Student: What should I notice first on the target, a cupin 2 domain-containing protein from Marinobacterium?

Tutor: A tryptophan on one of its strands, part of a hydrophobic patch with several glutamates nearby. No binder here has been made or assayed; the structures and binding effects are all predictions.

Student: The target reads: MTQVNNLLTNLPDASTAEVFEALAGAKGVEIERIVSHGQSSPEIGWCEQDRNEWVMVLRGAARIDFDATEDAGLGKSAELREGDSLNIPAGCRHRVGWTTPDFPTVWLAVHYPADQDPFGEAS

The starting binder, a nanobody numbered sequentially along its chain, reads: QVQLVESGGGLVQAGASLRLSCAASGSIDDNRIYSIGWYRQAPGKQRELVAAIKVAWGEINYADSVKGRFTISRDRAKNMVYLQMNSLKPEDTAVYYCNFKTRILLYRENSWGQGTQVTVSS

The two are predicted to dock like this:
Amino acid sequence: MTQVNNLLTNLPDASTAEVFEALAGAKGVEIERIVSHGQSSPEIGWCEQDRNEWVMVLRGAARIDFDATEDAGLGKSAELREGDSLNIPAGCRHRVGWTTPDFPTVWLAVHYPADQDPFGEAS
Amino acid sequence: QVQLVESGGGLVQAGASLRLSCAASGSIDDNRIYSIGWYRQAPGKQRELVAAIKVAWGEINYADSVKGRFTISRDRAKNMVYLQMNSLKPEDTAVYYCNFKTRILLYRENSWGQGTQVTVSS
Repeated sequence: MTQVNNLLTNLPDASTAEVFEALAGAKGVEIERIVSHGQSSPEIGWCEQDRNEWVMVLRGAARIDFDATEDAGLGKSAELREGDSLNIPAGCRHRVGWTTPDFPTVWLAVHYPADQDPFGEAS
Repeated sequence: QVQLVESGGGLVQAGASLRLSCAASGSIDDNRIYSIGWYRQAPGKQRELVAAIKVAWGEINYADSVKGRFTISRDRAKNMVYLQMNSLKPEDTAVYYCNFKTRILLYRENSWGQGTQVTVSS
């Protein structure tokens, strides 16, 4: 597709539940938009994935919490505002602790393969 | 909440076929479904992926050990998920579990059925 798309116009209504839209992907790479409006992860449990996840807040505000017992170098939490981005490494235990209820939060998320081969032989 | 019930397991001879079914009930919004799949667990081993449909991406993934023999499919109108298992081998013996992964923001939540036993004899 060679069309210009604006991820911030004509947003879907996320007031009762998040809305996910697949944007692009290939061979272990998934690019999607997430629209939230005050949702957060369940209070108990952590998310842990086999792929890296790079996220950016295009609009809105959120906080991502990390399992403090992990030595991942990310600290206990990260507050994200418009324009902020963060890479969550594969295996890093995290959760979305908060998204603002006042207006929509628009996320751009990119899942991509973990670099689990220390010698880089996959290329 | 999604409730999952598997059926179609049993005892068969090597080389036979079985079709597993998974009935899903409760509130299911396809936009919130990341994947639908089948996992299996043999005694003393960890649960492993057999086949999965990544709903939003239109991708189907199979474990290498079952490629070409097993086929996952979905009947969305009936809320059914199937696993067609052909050319069964003794190493396919396991409890087979239906799984839905739903998503909440960056988090994925698993729903599991109770499992159905498949036993393949020589």

Call the best design so far the template. The first trial is R32K/Y34L/L106D. In CDR1, R32 forms a salt bridge with target E18, and Y34 hydrogen-bonds to target E30 and R51. In CDR3, L106 rests against target E53, V55, V96 and W107. Does the variant hold on as well as before?

Tutor: No, it is predicted to hold far less well, and no reliable pose emerges. Putting aspartate in a greasy patch beside a glutamate is probably costly, but three simultaneous replacements prevent assigning blame.

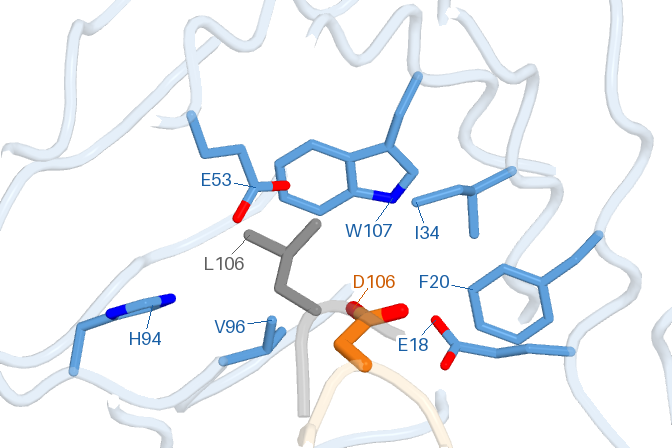
L106D near target E53, V96 and W107, with the old side chain gray, the new one orange and target residues blue. These views use one predicted model apiece and draw its polar contacts as dashes; the text follows the consensus of the predictions, so the two can differ.

Student: In CDR2, W57 lies against target A22, A24, E30 and I31 and hydrogen-bonds to E30. Is W57F a poorer binder?

Tutor: Yes, a poorer one in the prediction, with no trustworthy placement. Phenylalanine is smaller and lacks the indole NH, which may matter in this setting.

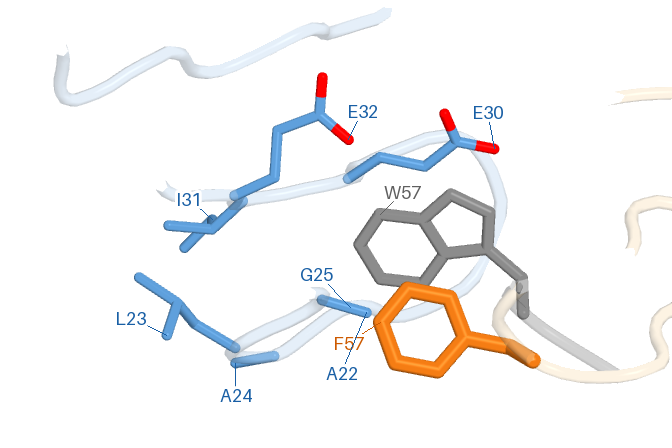
W57F laid onto the earlier design's pose, near target A22, A24, E30 and I31.

Student: Does W57R, at that same spot, bind more tightly?

Tutor: No, computed binding is weaker, and the pose is again uncertain. Arginine could pair with target E30, but presumably covers the alanines less well than a ring.

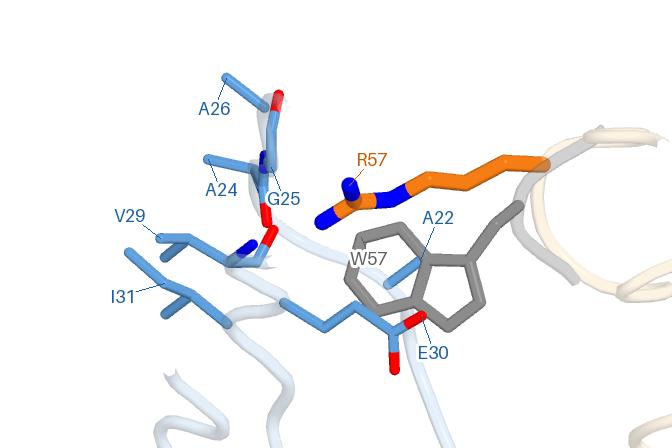
W57R laid onto the earlier design's pose, near target A22, A24 and E30.

Student: I104 in CDR3 touches target P42. Is I104Y a gain, loss or wash?

Tutor: A predicted gain, so it becomes the template. The tyrosine only grazes target E18 and F20. Its neighbor L105, though, trades target Q39 and S40 for I34 and W107, and binder N31 gains a hydrogen bond to the backbone of target E18. The benefit may come from reseating the loop.

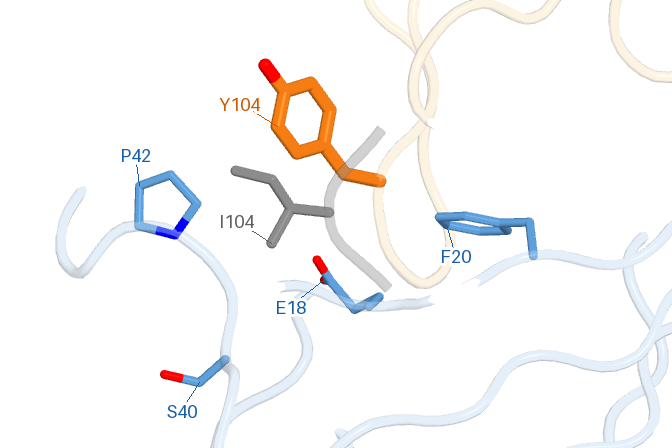
I104Y with target E18, F20, S40 and P42.

Student: On this template, W57 still covers target A22, A24, E30 and I31. Does W57F hold on as well here?

Tutor: No, its modelled hold is weaker. The ring keeps only A22, and binder Y34 loses its hydrogen bond to target E30. Binder R108 gains a salt bridge with target E32, apparently too little to compensate.

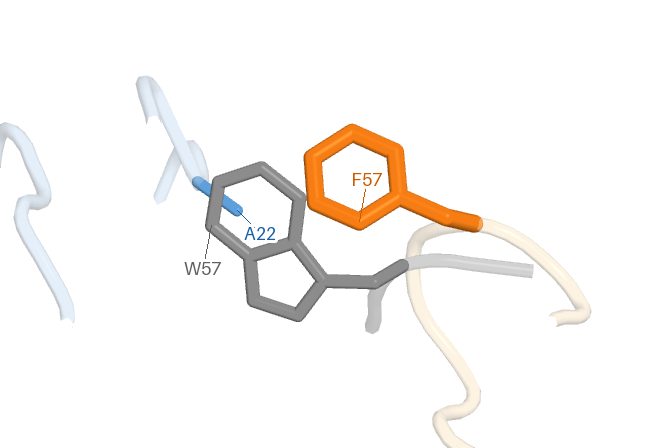
W57F beside target A22, with the old binder laid onto the new pose.

Student: R108 in CDR3 now forms a salt bridge with target E30. Is R108N a poorer binder?

Tutor: Yes, it is predicted to be poorer. Asparagine makes no lasting contact, probably lacking both the reach and the charge for this acidic surface.

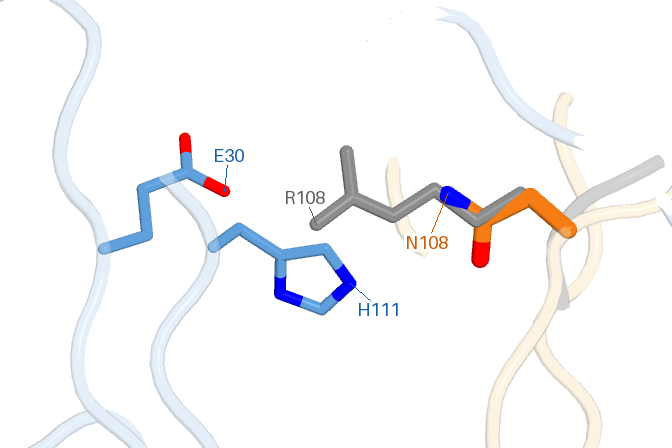
R108N with target E30 and H111.

Student: W57S replaces the ring lying on target A22, A24, E30 and I31. Does it bind more tightly?

Tutor: No, predicted binding is much weaker. Serine finds no steady partner, and binder Y34 loses both its hydrogen bond and its packing with target E30. A ring at 57 may help support that neighboring contact.

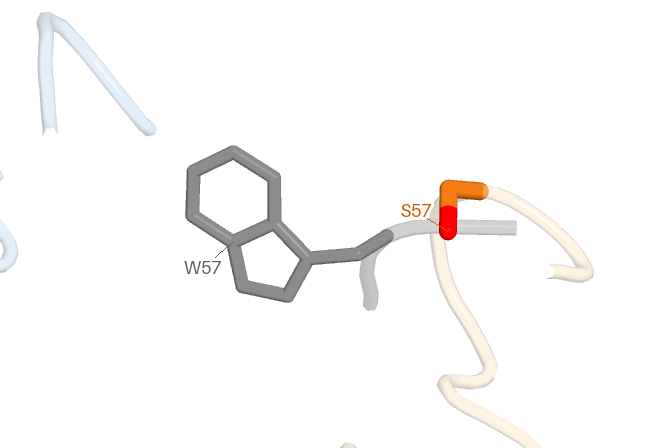
W57S, with the old binder laid onto the new pose and no target residue near enough to draw.

Student: D29S/W57F/G58R changes that tryptophan along with two binder residues that make no stable target contact. Gain, loss or wash?

Tutor: A computed gain, and all three enter the template. F57 now covers target A22, A24, E30, I31 and E32, while S29 and R58 have no steady partners. Since W57F alone fares worse, context evidently matters. A more positive binder might suit the target's glutamates, but neither accompanying replacement is tried separately.

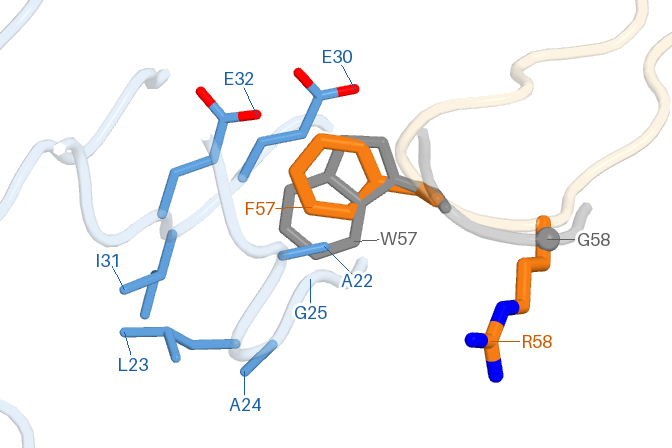
W57F and G58R near target A22, A24, E30, I31 and E32.

Student: L106 now sits against target I64, V96 and W107, its backbone hydrogen-bonded to H94. Does L106I hold on as well?

Tutor: No, it is expected to hold less well. Isoleucine keeps the hydrophobic partners and adds target I34 and V55, but the H94 bond goes. Binder L105 also leaves target I34 and W107, and binder Y107 leaves target P42. Branching next to the backbone may disturb the loop's fit.

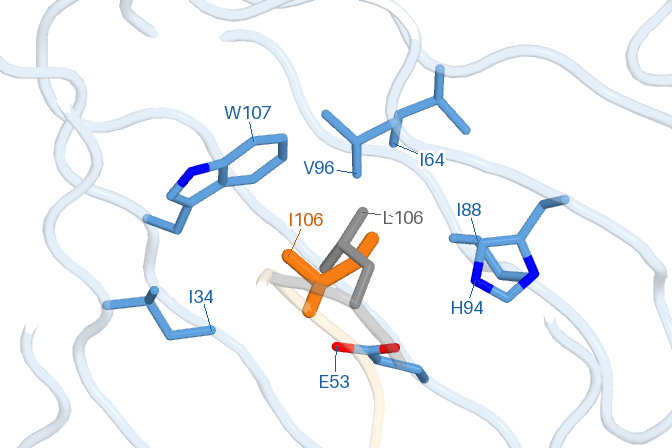
L106I among target I34, I64, H94, V96 and W107.

Student: T102 in CDR3 has no persistent contact with the target. Is T102L a poorer binder?

Tutor: No, it is a better one in the prediction, and joins the template. Leucine has no steady contact either, yet binder N31 gains packing with target F20, L106 reaches target V55, and R108 pairs with target E32. The effect looks indirect, perhaps through loop shape.

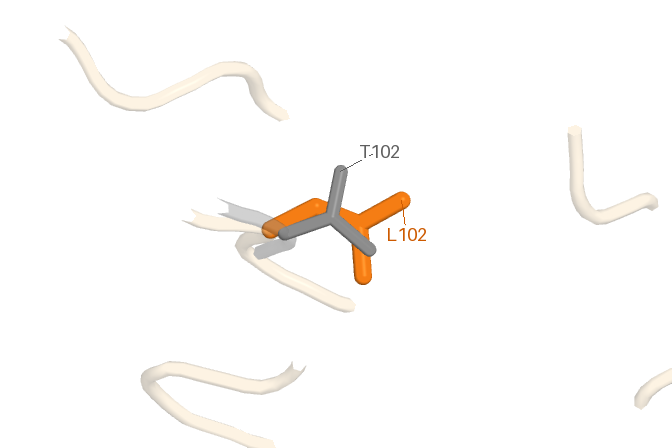
T102L, with no target residue near enough to draw.

Student: Y104 only brushes target E18 and F20. Does Y104N bind more tightly?

Tutor: No, modelled binding is far weaker. Asparagine just skims F20, binder L105 loses its backbone hydrogen bond to target E18, and R108 loses target H111. As tyrosine outdoes both isoleucine and asparagine, its ring may brace CDR3.

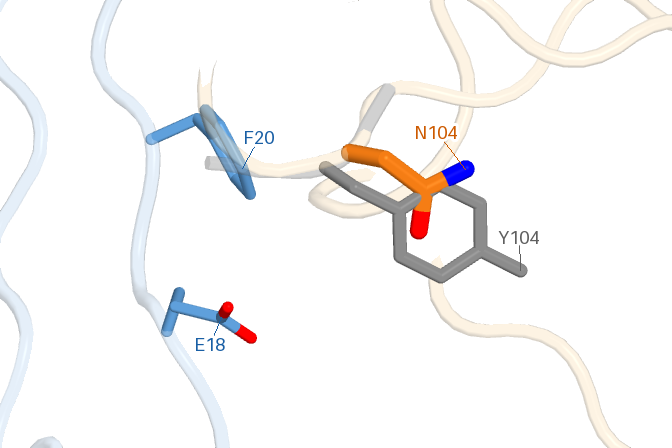
Y104N with target E18 and F20.

Student: K54 in CDR2 forms a salt bridge with target E30. Is K54R a gain, loss or wash?

Tutor: A large predicted loss, despite the conserved charge. Arginine hydrogen-bonds to the backbone of target A26 and V29 instead. Binder R103 picks up E30, but Y34 loses its hydrogen bond there, and L105 loses its bond to target E18. The bulkier tip seems to rearrange the interface.

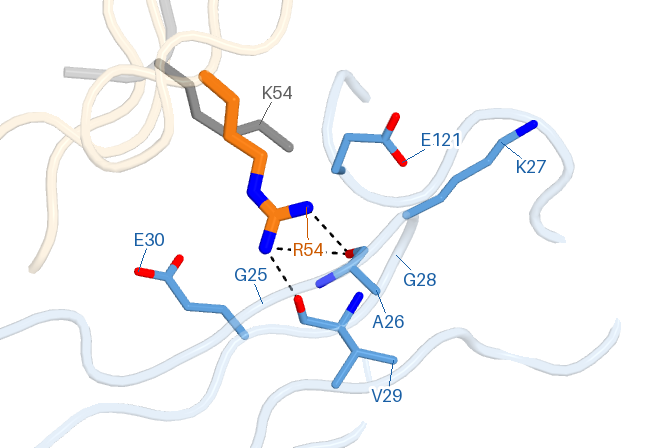
K54R near target A26, V29 and E30.

Student: R108 now pairs with target E30 and E32 and contacts H111, although it lies near the positive R51. Does R108N hold on as well on this template?

Tutor: No, the predicted hold is weaker here too. Asparagine keeps none of those partners, and binder L106 loses target V55. The attractions apparently outweigh any repulsion from R51.

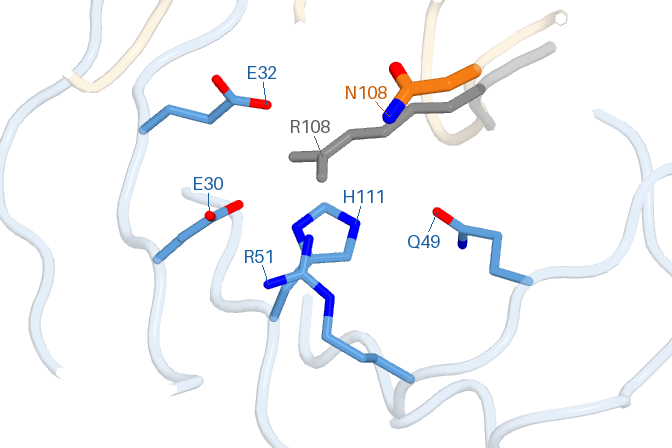
R108N with target E30, E32, R51 and H111.

Student: Binder N31 touches target V19 and F20. R103 touches target F20 and pairs with E32. L105 lies against target I34, V96 and W107, its backbone bonded to E18. Is N31L/R103I/L105N a poorer binder?

Tutor: Yes, far poorer by prediction, with no dependable pose. The replacements remove polar groups from polar contacts and put one in a hydrophobic patch. Any of them could be responsible.

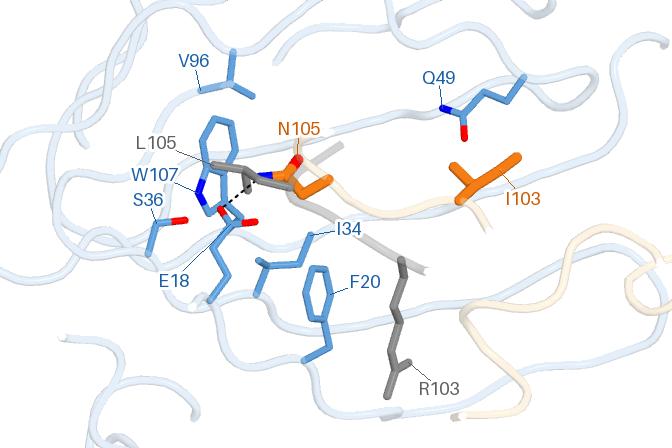
L105N and R103I near target E18, F20, I34, V96 and W107.

Student: L106 nestles among target V55, I64, V96 and W107 and bonds to H94. Does L106F bind more tightly?

Tutor: No, computed binding is much weaker. Phenylalanine keeps those contacts, touches target E53 and adds a backbone hydrogen bond to Q49, so the contacts alone don't explain it. Together with the isoleucine result, this suggests a pocket particular about shape.

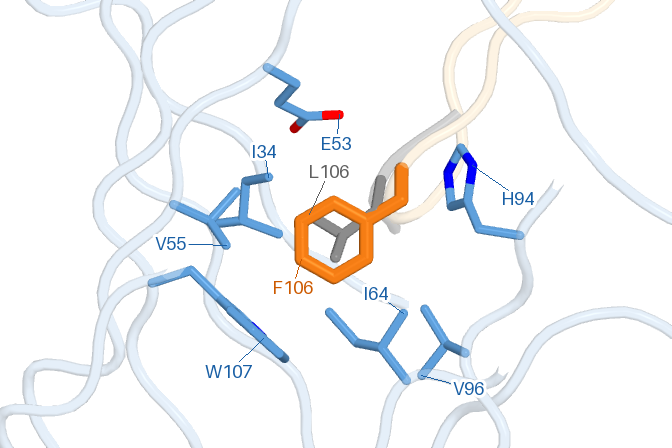
L106F among target E53, V55, I64, H94, V96 and W107.

Student: L105F/L106R/Y107F changes both leucines lying on target V96 and W107, plus the binder tyrosine against target P42 and C47. Gain, loss or wash?

Tutor: A large modelled loss. F105 leaves the hydrophobic patch, contacting only target E18. R106 pairs with target E53 but gives up V55, I64 and H94, while F107 trades target P42 for W46. Poorer filling of the patch is a plausible cause, though no single replacement is isolated.

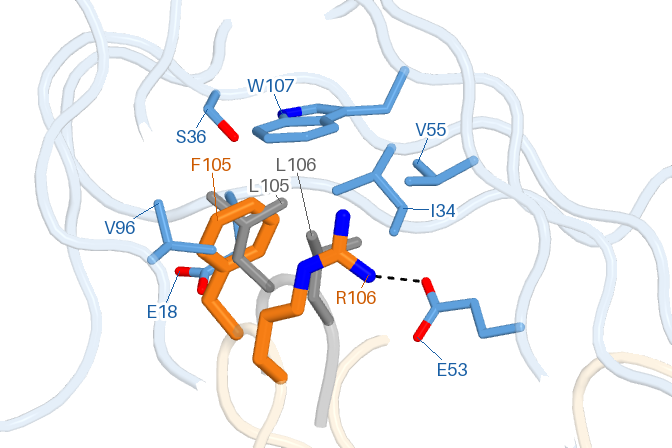
L106R and L105F near target E18, E53, V96 and W107.

Student: Which design comes out best overall?

Tutor: The one carrying D29S/W57F/G58R/T102L/I104Y. It is predicted to bind far better than the start, with moderate confidence in its interface.

Its sequence is: QVQLVESGGGLVQAGASLRLSCAASGSISDNRIYSIGWYRQAPGKQRELVAAIKVAFREINYADSVKGRFTISRDRAKNMVYLQMNSLKPEDTAVYYCNFKLRYLLYRENSWGQGTQVTVSS

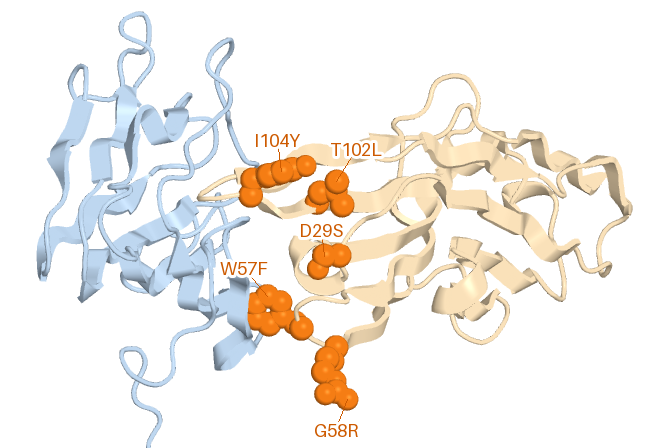
The whole final complex, with the target pale blue, the binder pale orange and side chains that differ from the start as orange spheres.

Student: So what does this target want from a binder?

Tutor: The predictions favor leucines at binder 105 and 106 in the hydrophobic patch around target V96 and W107, with the direct evidence at 106. They favor lysine at 54 and arginine at 108 facing target E30, the arginine also reaching E32. Position 57 prefers an aromatic ring over target A22, with phenylalanine winning only alongside D29S/G58R. Tyrosine at 104 and leucine at 102 seem to help indirectly.

Binder N31, R32, Y34, R103 and Y107 complete the modelled interface, though none is changed alone. The predictions argue against polar side chains in the hydrophobic patch, short polar ones at 57, 104 or 108, and assuming that a similar residue will fit at 54 or 106.